Student: What is the starting design, and how does it sit on its target?

Tutor: It is a nanobody against a DUF7352 domain-containing protein from Actinomycetes. Every structure and ranking here comes from computation, not experiment.

Student: These are the sequences, numbered sequentially rather than by an antibody scheme.

Target: MSEIYRYEVPVDDQWHRIELRGEVLHVATRSVNKVELWAVHHADRLALVWDFRVYGTGHPLPADVYHVGTALTGPYVRHLMRRAAS

Nanobody: QVQLVESGGGLVQAGGSLRLSCAASGNTFSDNLAGWYRQTPGSQRELVATILGITDDYAGNTNYVDSVKGRFTISGDNAKNTVYLQMSSLKPEDTAVYYCNLEVPDEEDGRNYWYWGQGTQVTVSS

Tutor: The nanobody's CDR3 lies against target G56 to H59 and P75, Y76 and R78. CDR1 and CDR2 meet target V32, N33 and Y76, while the framework reaches along target V11 to W15. Mutations always refer to the nanobody, and each design is compared with the incumbent, the best so far.

Student: What does D31L do? D31, in CDR1, only grazes target Y76.

Tutor: The design ranks far lower, with no reliable pose. So light a contact doesn't explain that; the aspartate may help shape the loop.

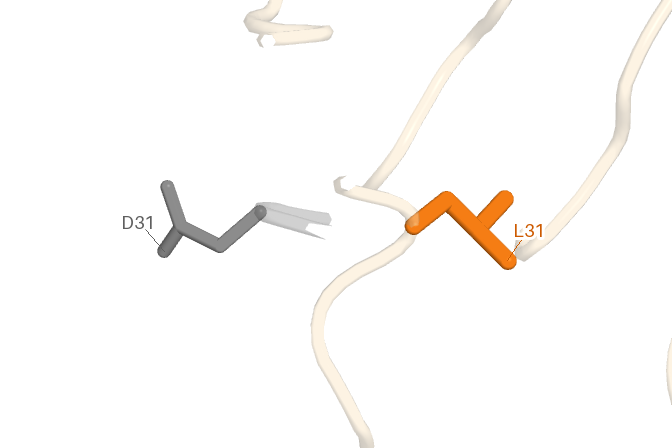
D31L overlaid on the incumbent's pose, with old side chains gray, new ones orange and target residues blue, though none is near enough to appear here. Here and below, any dashes link polar atoms that lie close in one sampled model; a bond that most other predictions lack is treated as absent in the text.

Student: And D106S, at a CDR3 position with no lasting target contact?

Tutor: It ranks about level, so the incumbent stays. Serine finds no steady partner either, and nanobody W116 loses its contacts with target D13. The charge at 106 seems dispensable.

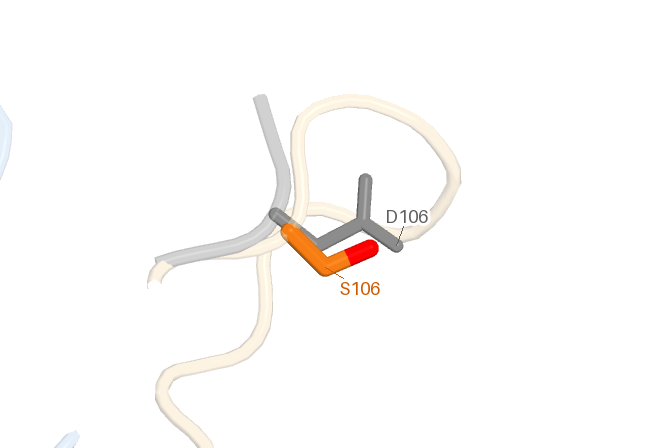
D106S, with no target residue in range.

Student: E103, in CDR3, rests against target Y76 and forms a salt bridge with R78. What about E103V?

Tutor: It ranks far lower, and no dependable pose emerges. Valine is short and nonpolar, so it probably leaves the target's arginine without a polar partner here.

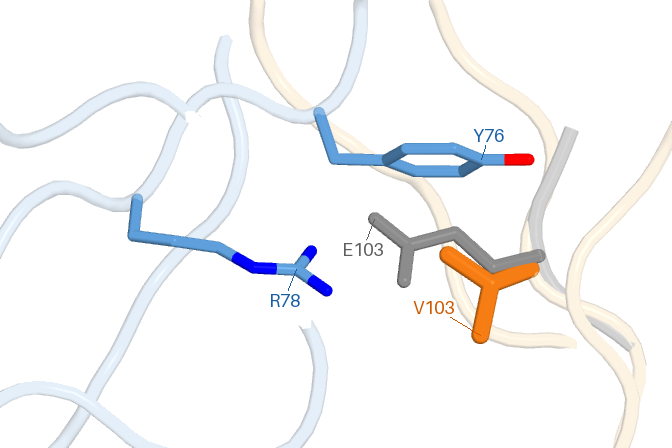
E103V overlaid on the incumbent's pose, beside target Y76 and R78.

Student: How about L52M with P105I? L52 in CDR2 touches target Y76, and P105 in CDR3 touches P75 and Y76.

Tutor: The pair ranks higher and becomes the incumbent. M52 lies against target V32, while I105 keeps the proline's partners. These nonpolar side chains may fit the hydrophobic patch better, but neither can be credited alone.

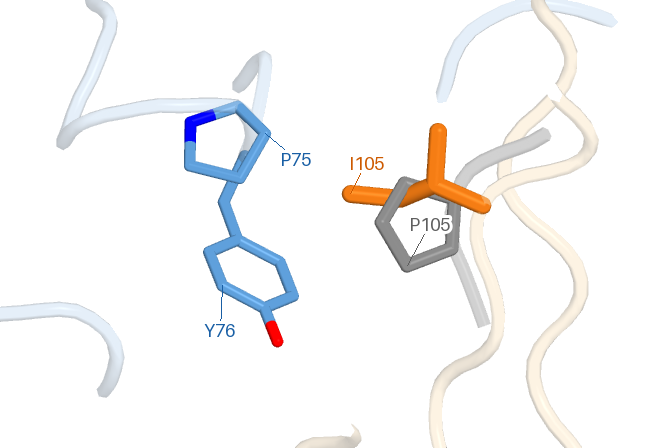
P105I beside target P75 and Y76.

Student: N112, in CDR3, touches target G56 and hydrogen-bonds to T57 and H59. What happens with N112E?

Tutor: This design ranks higher, so E112 is carried forward. The main-chain bonds to T57 and H59 persist, and the glutamate adds packing on Y76, a hydrogen bond to the V77 backbone and a salt bridge with R78. Nanobody E103 slips off Y76, but W114 gains target G56. Extra reach and a charge complementary to R78 plausibly explain the gain.

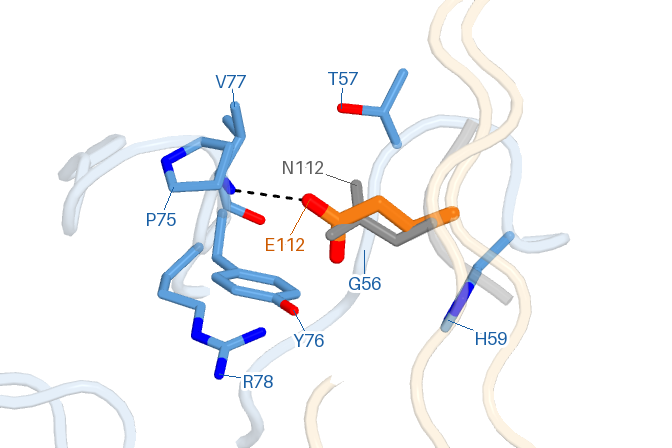
N112E among target G56, T57, H59, Y76, V77 and R78.

Student: And E112R, replacing that partner of target V77 and R78?

Tutor: The ranking falls far lower, without a credible pose. Arginine would bring positive charge up to R78, and its side chain cannot accept the backbone hydrogen bond.

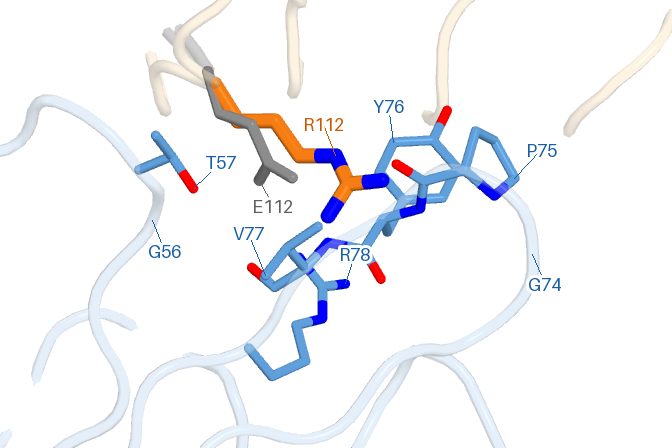
E112R overlaid on the incumbent's pose, near target T57, Y76, V77 and R78.

Student: L33, in CDR1, packs against target V32 and Y76, and its backbone bonds to Y76. What does L33G do?

Tutor: It ranks lower. The backbone bond survives, but the side-chain packing goes. Nanobody M52 picks up target P75 and E103 regains Y76, apparently too little to replace the leucine's hydrophobic cover.

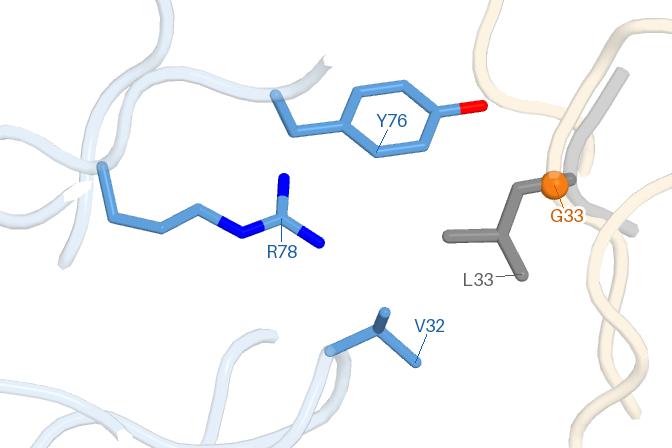
L33G beside target V32, Y76 and R78.

Student: What about W114L? This CDR3 tryptophan lies across target V11, D13, V54, Y55, G56 and H59.

Tutor: That ranks far lower, and the model cannot place the nanobody with confidence. Leucine is hydrophobic too, but probably too small to span the surface that the flat ring covers.

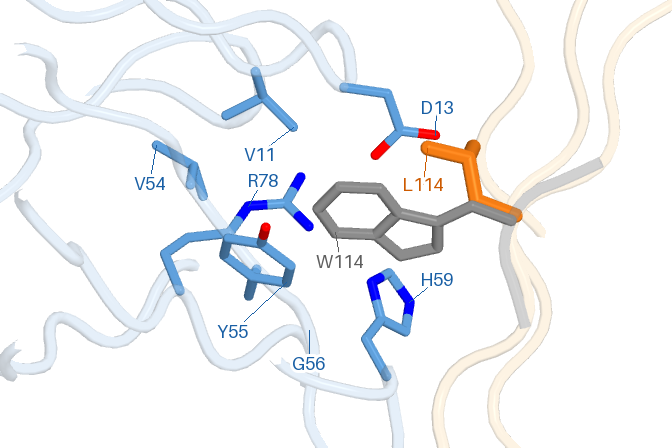
W114L among target V11, D13, V54, Y55, G56 and H59.

Student: G110, in CDR3, just brushes target T57. How does G110P fare?

Tutor: Far lower. Proline also only brushes T57, but the neighbors shift. Nanobody E112 gains contacts with T57 while losing V77, R111 loses its bond to target G58, and L33 its bond to Y76. Proline's restricted backbone probably distorts the loop.

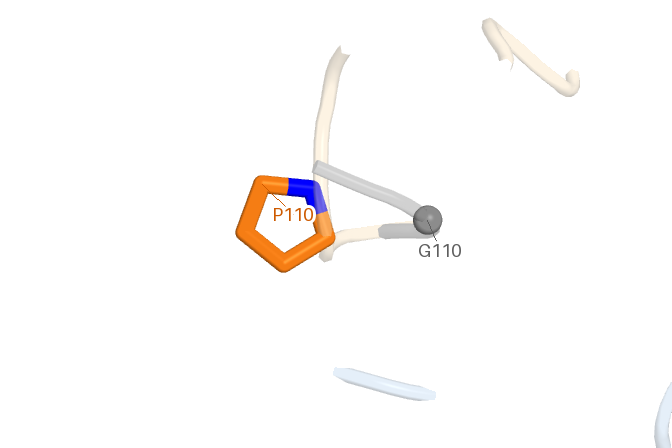
G110P, with no target residue in range.

Student: Take R111A with E112L. R111 packs on target G58 and bonds to its backbone, while E112 holds T57, H59, V77 and R78.

Tutor: Together they rank far lower, with no trustworthy pose. Neither new side chain can form hydrogen bonds or salt bridges, a likely cause, though the blame cannot be divided.

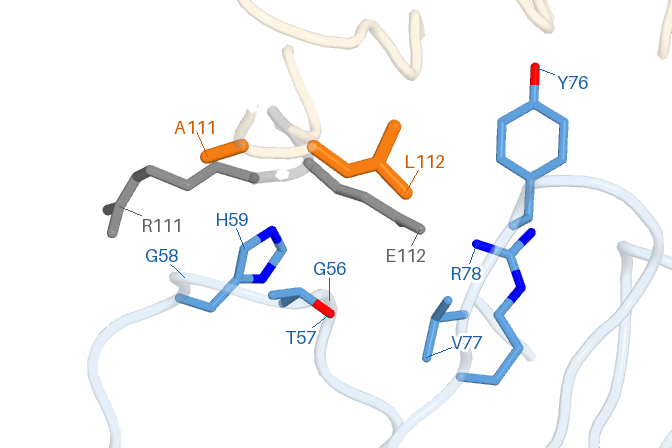
R111A and E112L overlaid on the incumbent's pose, near target G58, H59, V77 and R78.

Student: What about G110D, at the glycine that skims target T57?

Tutor: The ranking is essentially unchanged, and the incumbent stays. Aspartate hardly touches T57 either. Glycine is evidently not required, which suggests that proline's trouble is its rigidity.

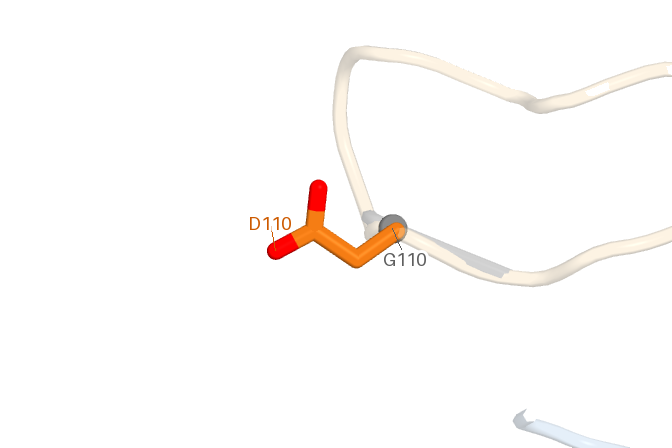
G110D, with no target residue in range.

Student: And N32Y? Nanobody N32, in CDR1, has only a glancing contact with target Y76.

Tutor: It ranks about the same and is not kept. Y32 bonds to Y76 through its backbone, and nanobody M52 touches target V32. The new ring finds no packing partner on the target, which may be why little changes.

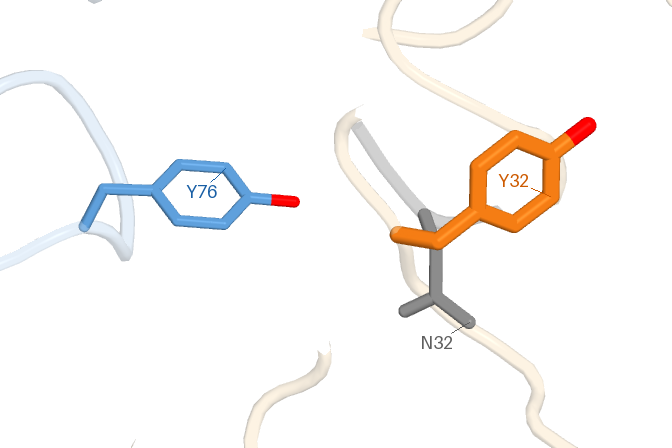
N32Y beside target Y76.

Student: What of I105F with G110K? I105 sits on target P75 and Y76, and G110 grazes T57.

Tutor: This combination ranks far lower. F105 has no steady contact, and K110 still only grazes T57. Nanobody E112 loses its bonds to V77 and R78, and L33 its backbone bond to Y76. The bulky ring may not fit, or the lysine may disturb the loop; neither mutation is tested alone.

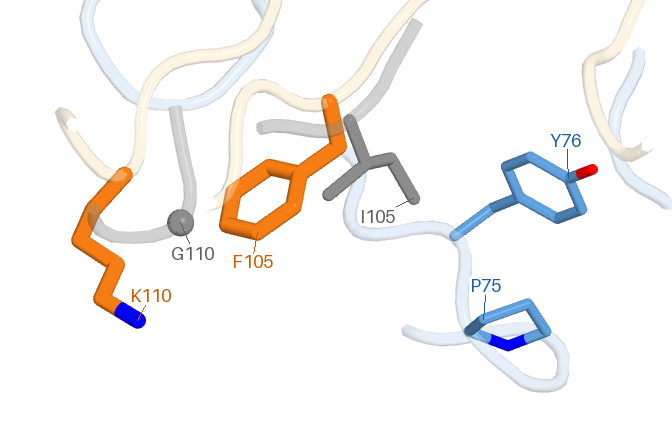
I105F and G110K, with target P75 and Y76.

Student: Consider L33R with W114D. L33 covers target V32 and Y76, and W114 spans the surface around V11, D13 and V54.

Tutor: The design ranks lower. R33 makes new hydrogen bonds to target V11, V32 and N33, but sits near the like-charged R78. D114 gives up the ring's packing and sits near D13, also like-charged. Framework Y37 and Q44 lose hydrogen bonds too. Repulsion and lost packing may outweigh the new bonds, though the contacts don't settle why the drop is milder than with W114L.

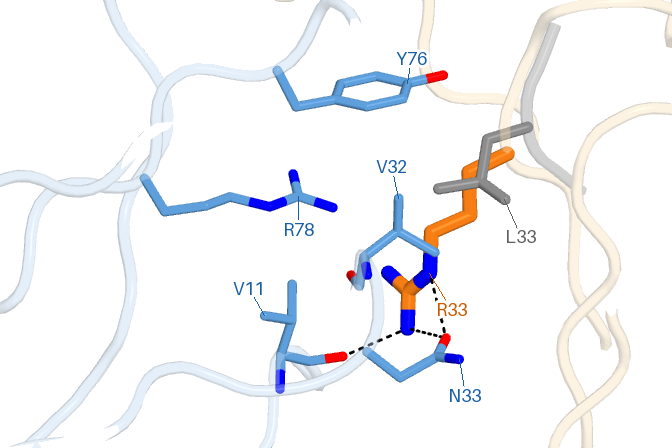
L33R among target V11, V32, N33, Y76 and R78.

Student: In the incumbent, E103 has just its salt bridge with target R78. What does E103Q do?

Tutor: It ranks higher and takes over as incumbent. Q103 hydrogen-bonds to R78, packs against Y76 and bonds to it through the backbone. Nanobody T50 also regains target N33. With E112 already pairing with R78, a neutral polar residue may keep the contact without crowding negative charges together. Valine offers no such hydrogen bond.

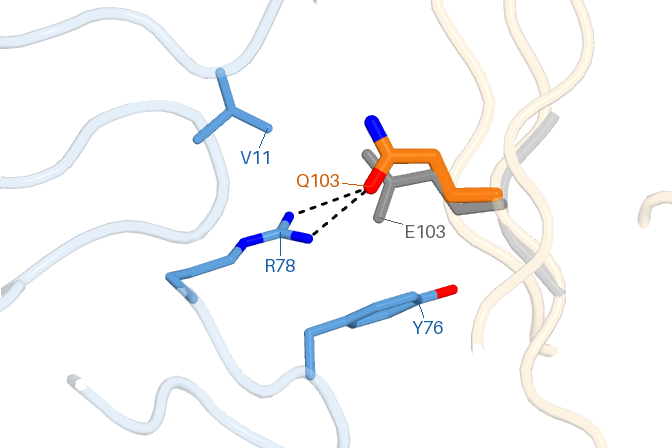
E103Q near target V11, Y76 and R78.

Student: How about L33I, where the leucine meets target V32 and Y76?

Tutor: Lower than the incumbent. Isoleucine keeps the same partners, but nanobody Q103 loses its packing and backbone bond with Y76. Branching next to the backbone may nudge that neighbor aside, so shape seems to count as well as hydrophobicity.

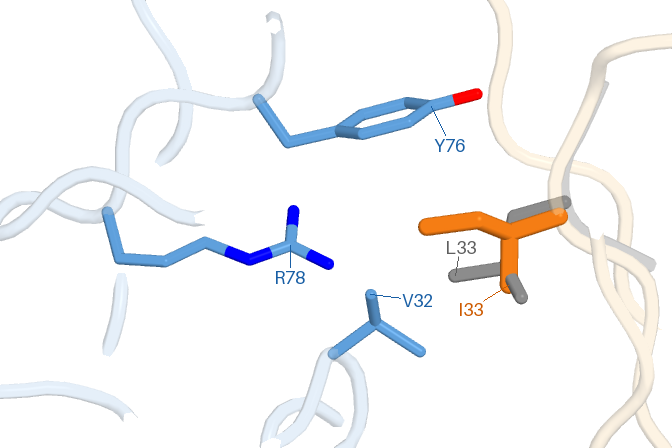
L33I beside target V32, Y76 and R78.

Student: And E112D? The glutamate touches target G56 and Y76 and bonds to T57, H59, V77 and R78.

Tutor: Aspartate ranks lower. It keeps the salt bridge and its main-chain bonds, but loses Y76 and V77, while nanobody W114 comes off G56. Being a carbon shorter, it probably supplies the charge without the reach.

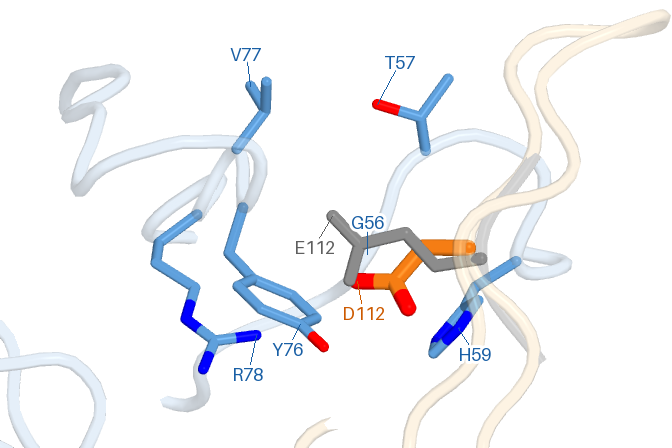
E112D among target G56, T57, H59, Y76, V77 and R78.

Student: What does E112R do with Q103 present, again replacing the partner of target V77 and R78?

Tutor: It ranks far lower here too, with no convincing pose. Positive charge beside R78 appears unwelcome whether 103 is acidic or neutral.

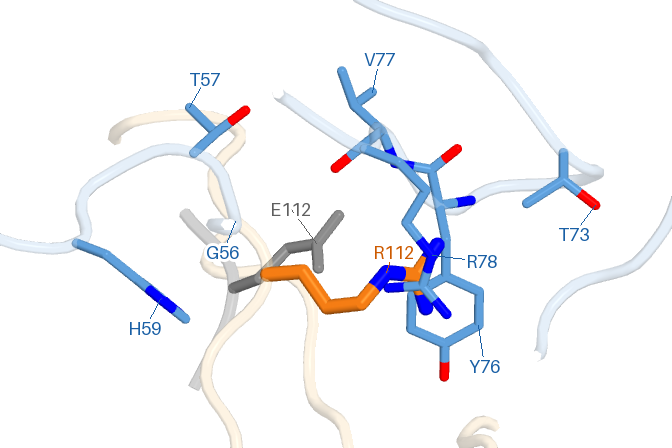
E112R overlaid on the incumbent's pose, near target H59, Y76, V77 and R78.

Student: Which design is best overall?

Tutor: The one carrying L52M, E103Q, P105I and N112E. It ranks far higher than the start, and its predicted interface is confident.

Final sequence: QVQLVESGGGLVQAGGSLRLSCAASGNTFSDNLAGWYRQTPGSQRELVATIMGITDDYAGNTNYVDSVKGRFTISGDNAKNTVYLQMSSLKPEDTAVYYCNLQVIDEEDGREYWYWGQGTQVTVSS

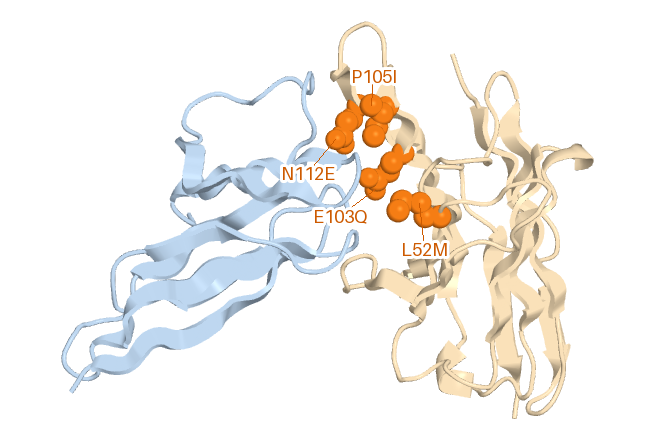
The final complex, with the target pale blue, the nanobody pale orange and the side chains that differ from the start as orange spheres.

Student: So what does this target want from a binder?

Tutor: The predictions favor glutamate at nanobody 112, long enough to reach target Y76, V77 and R78, with a neutral, polar glutamine at 103 sharing R78. They favor tryptophan at 114 across the V11 and V54 surface, and leucine at 33 against V32 and Y76. Methionine at 52 and isoleucine at 105, supported only as a pair, complete the packing around P75 and Y76. R111 holds target G58, and framework Y37, Q44, R45 and W116 line V11 to W15, though none is varied alone.

The predictions disfavor positive charge near target R78, a shorter acid at 112, valine at 103, smaller side chains at 33 and 114, isoleucine at 33, and proline at 110. Positions 32 and 106 tolerate the changes tried, but leucine at 31 shows that even a lightly contacting position can matter.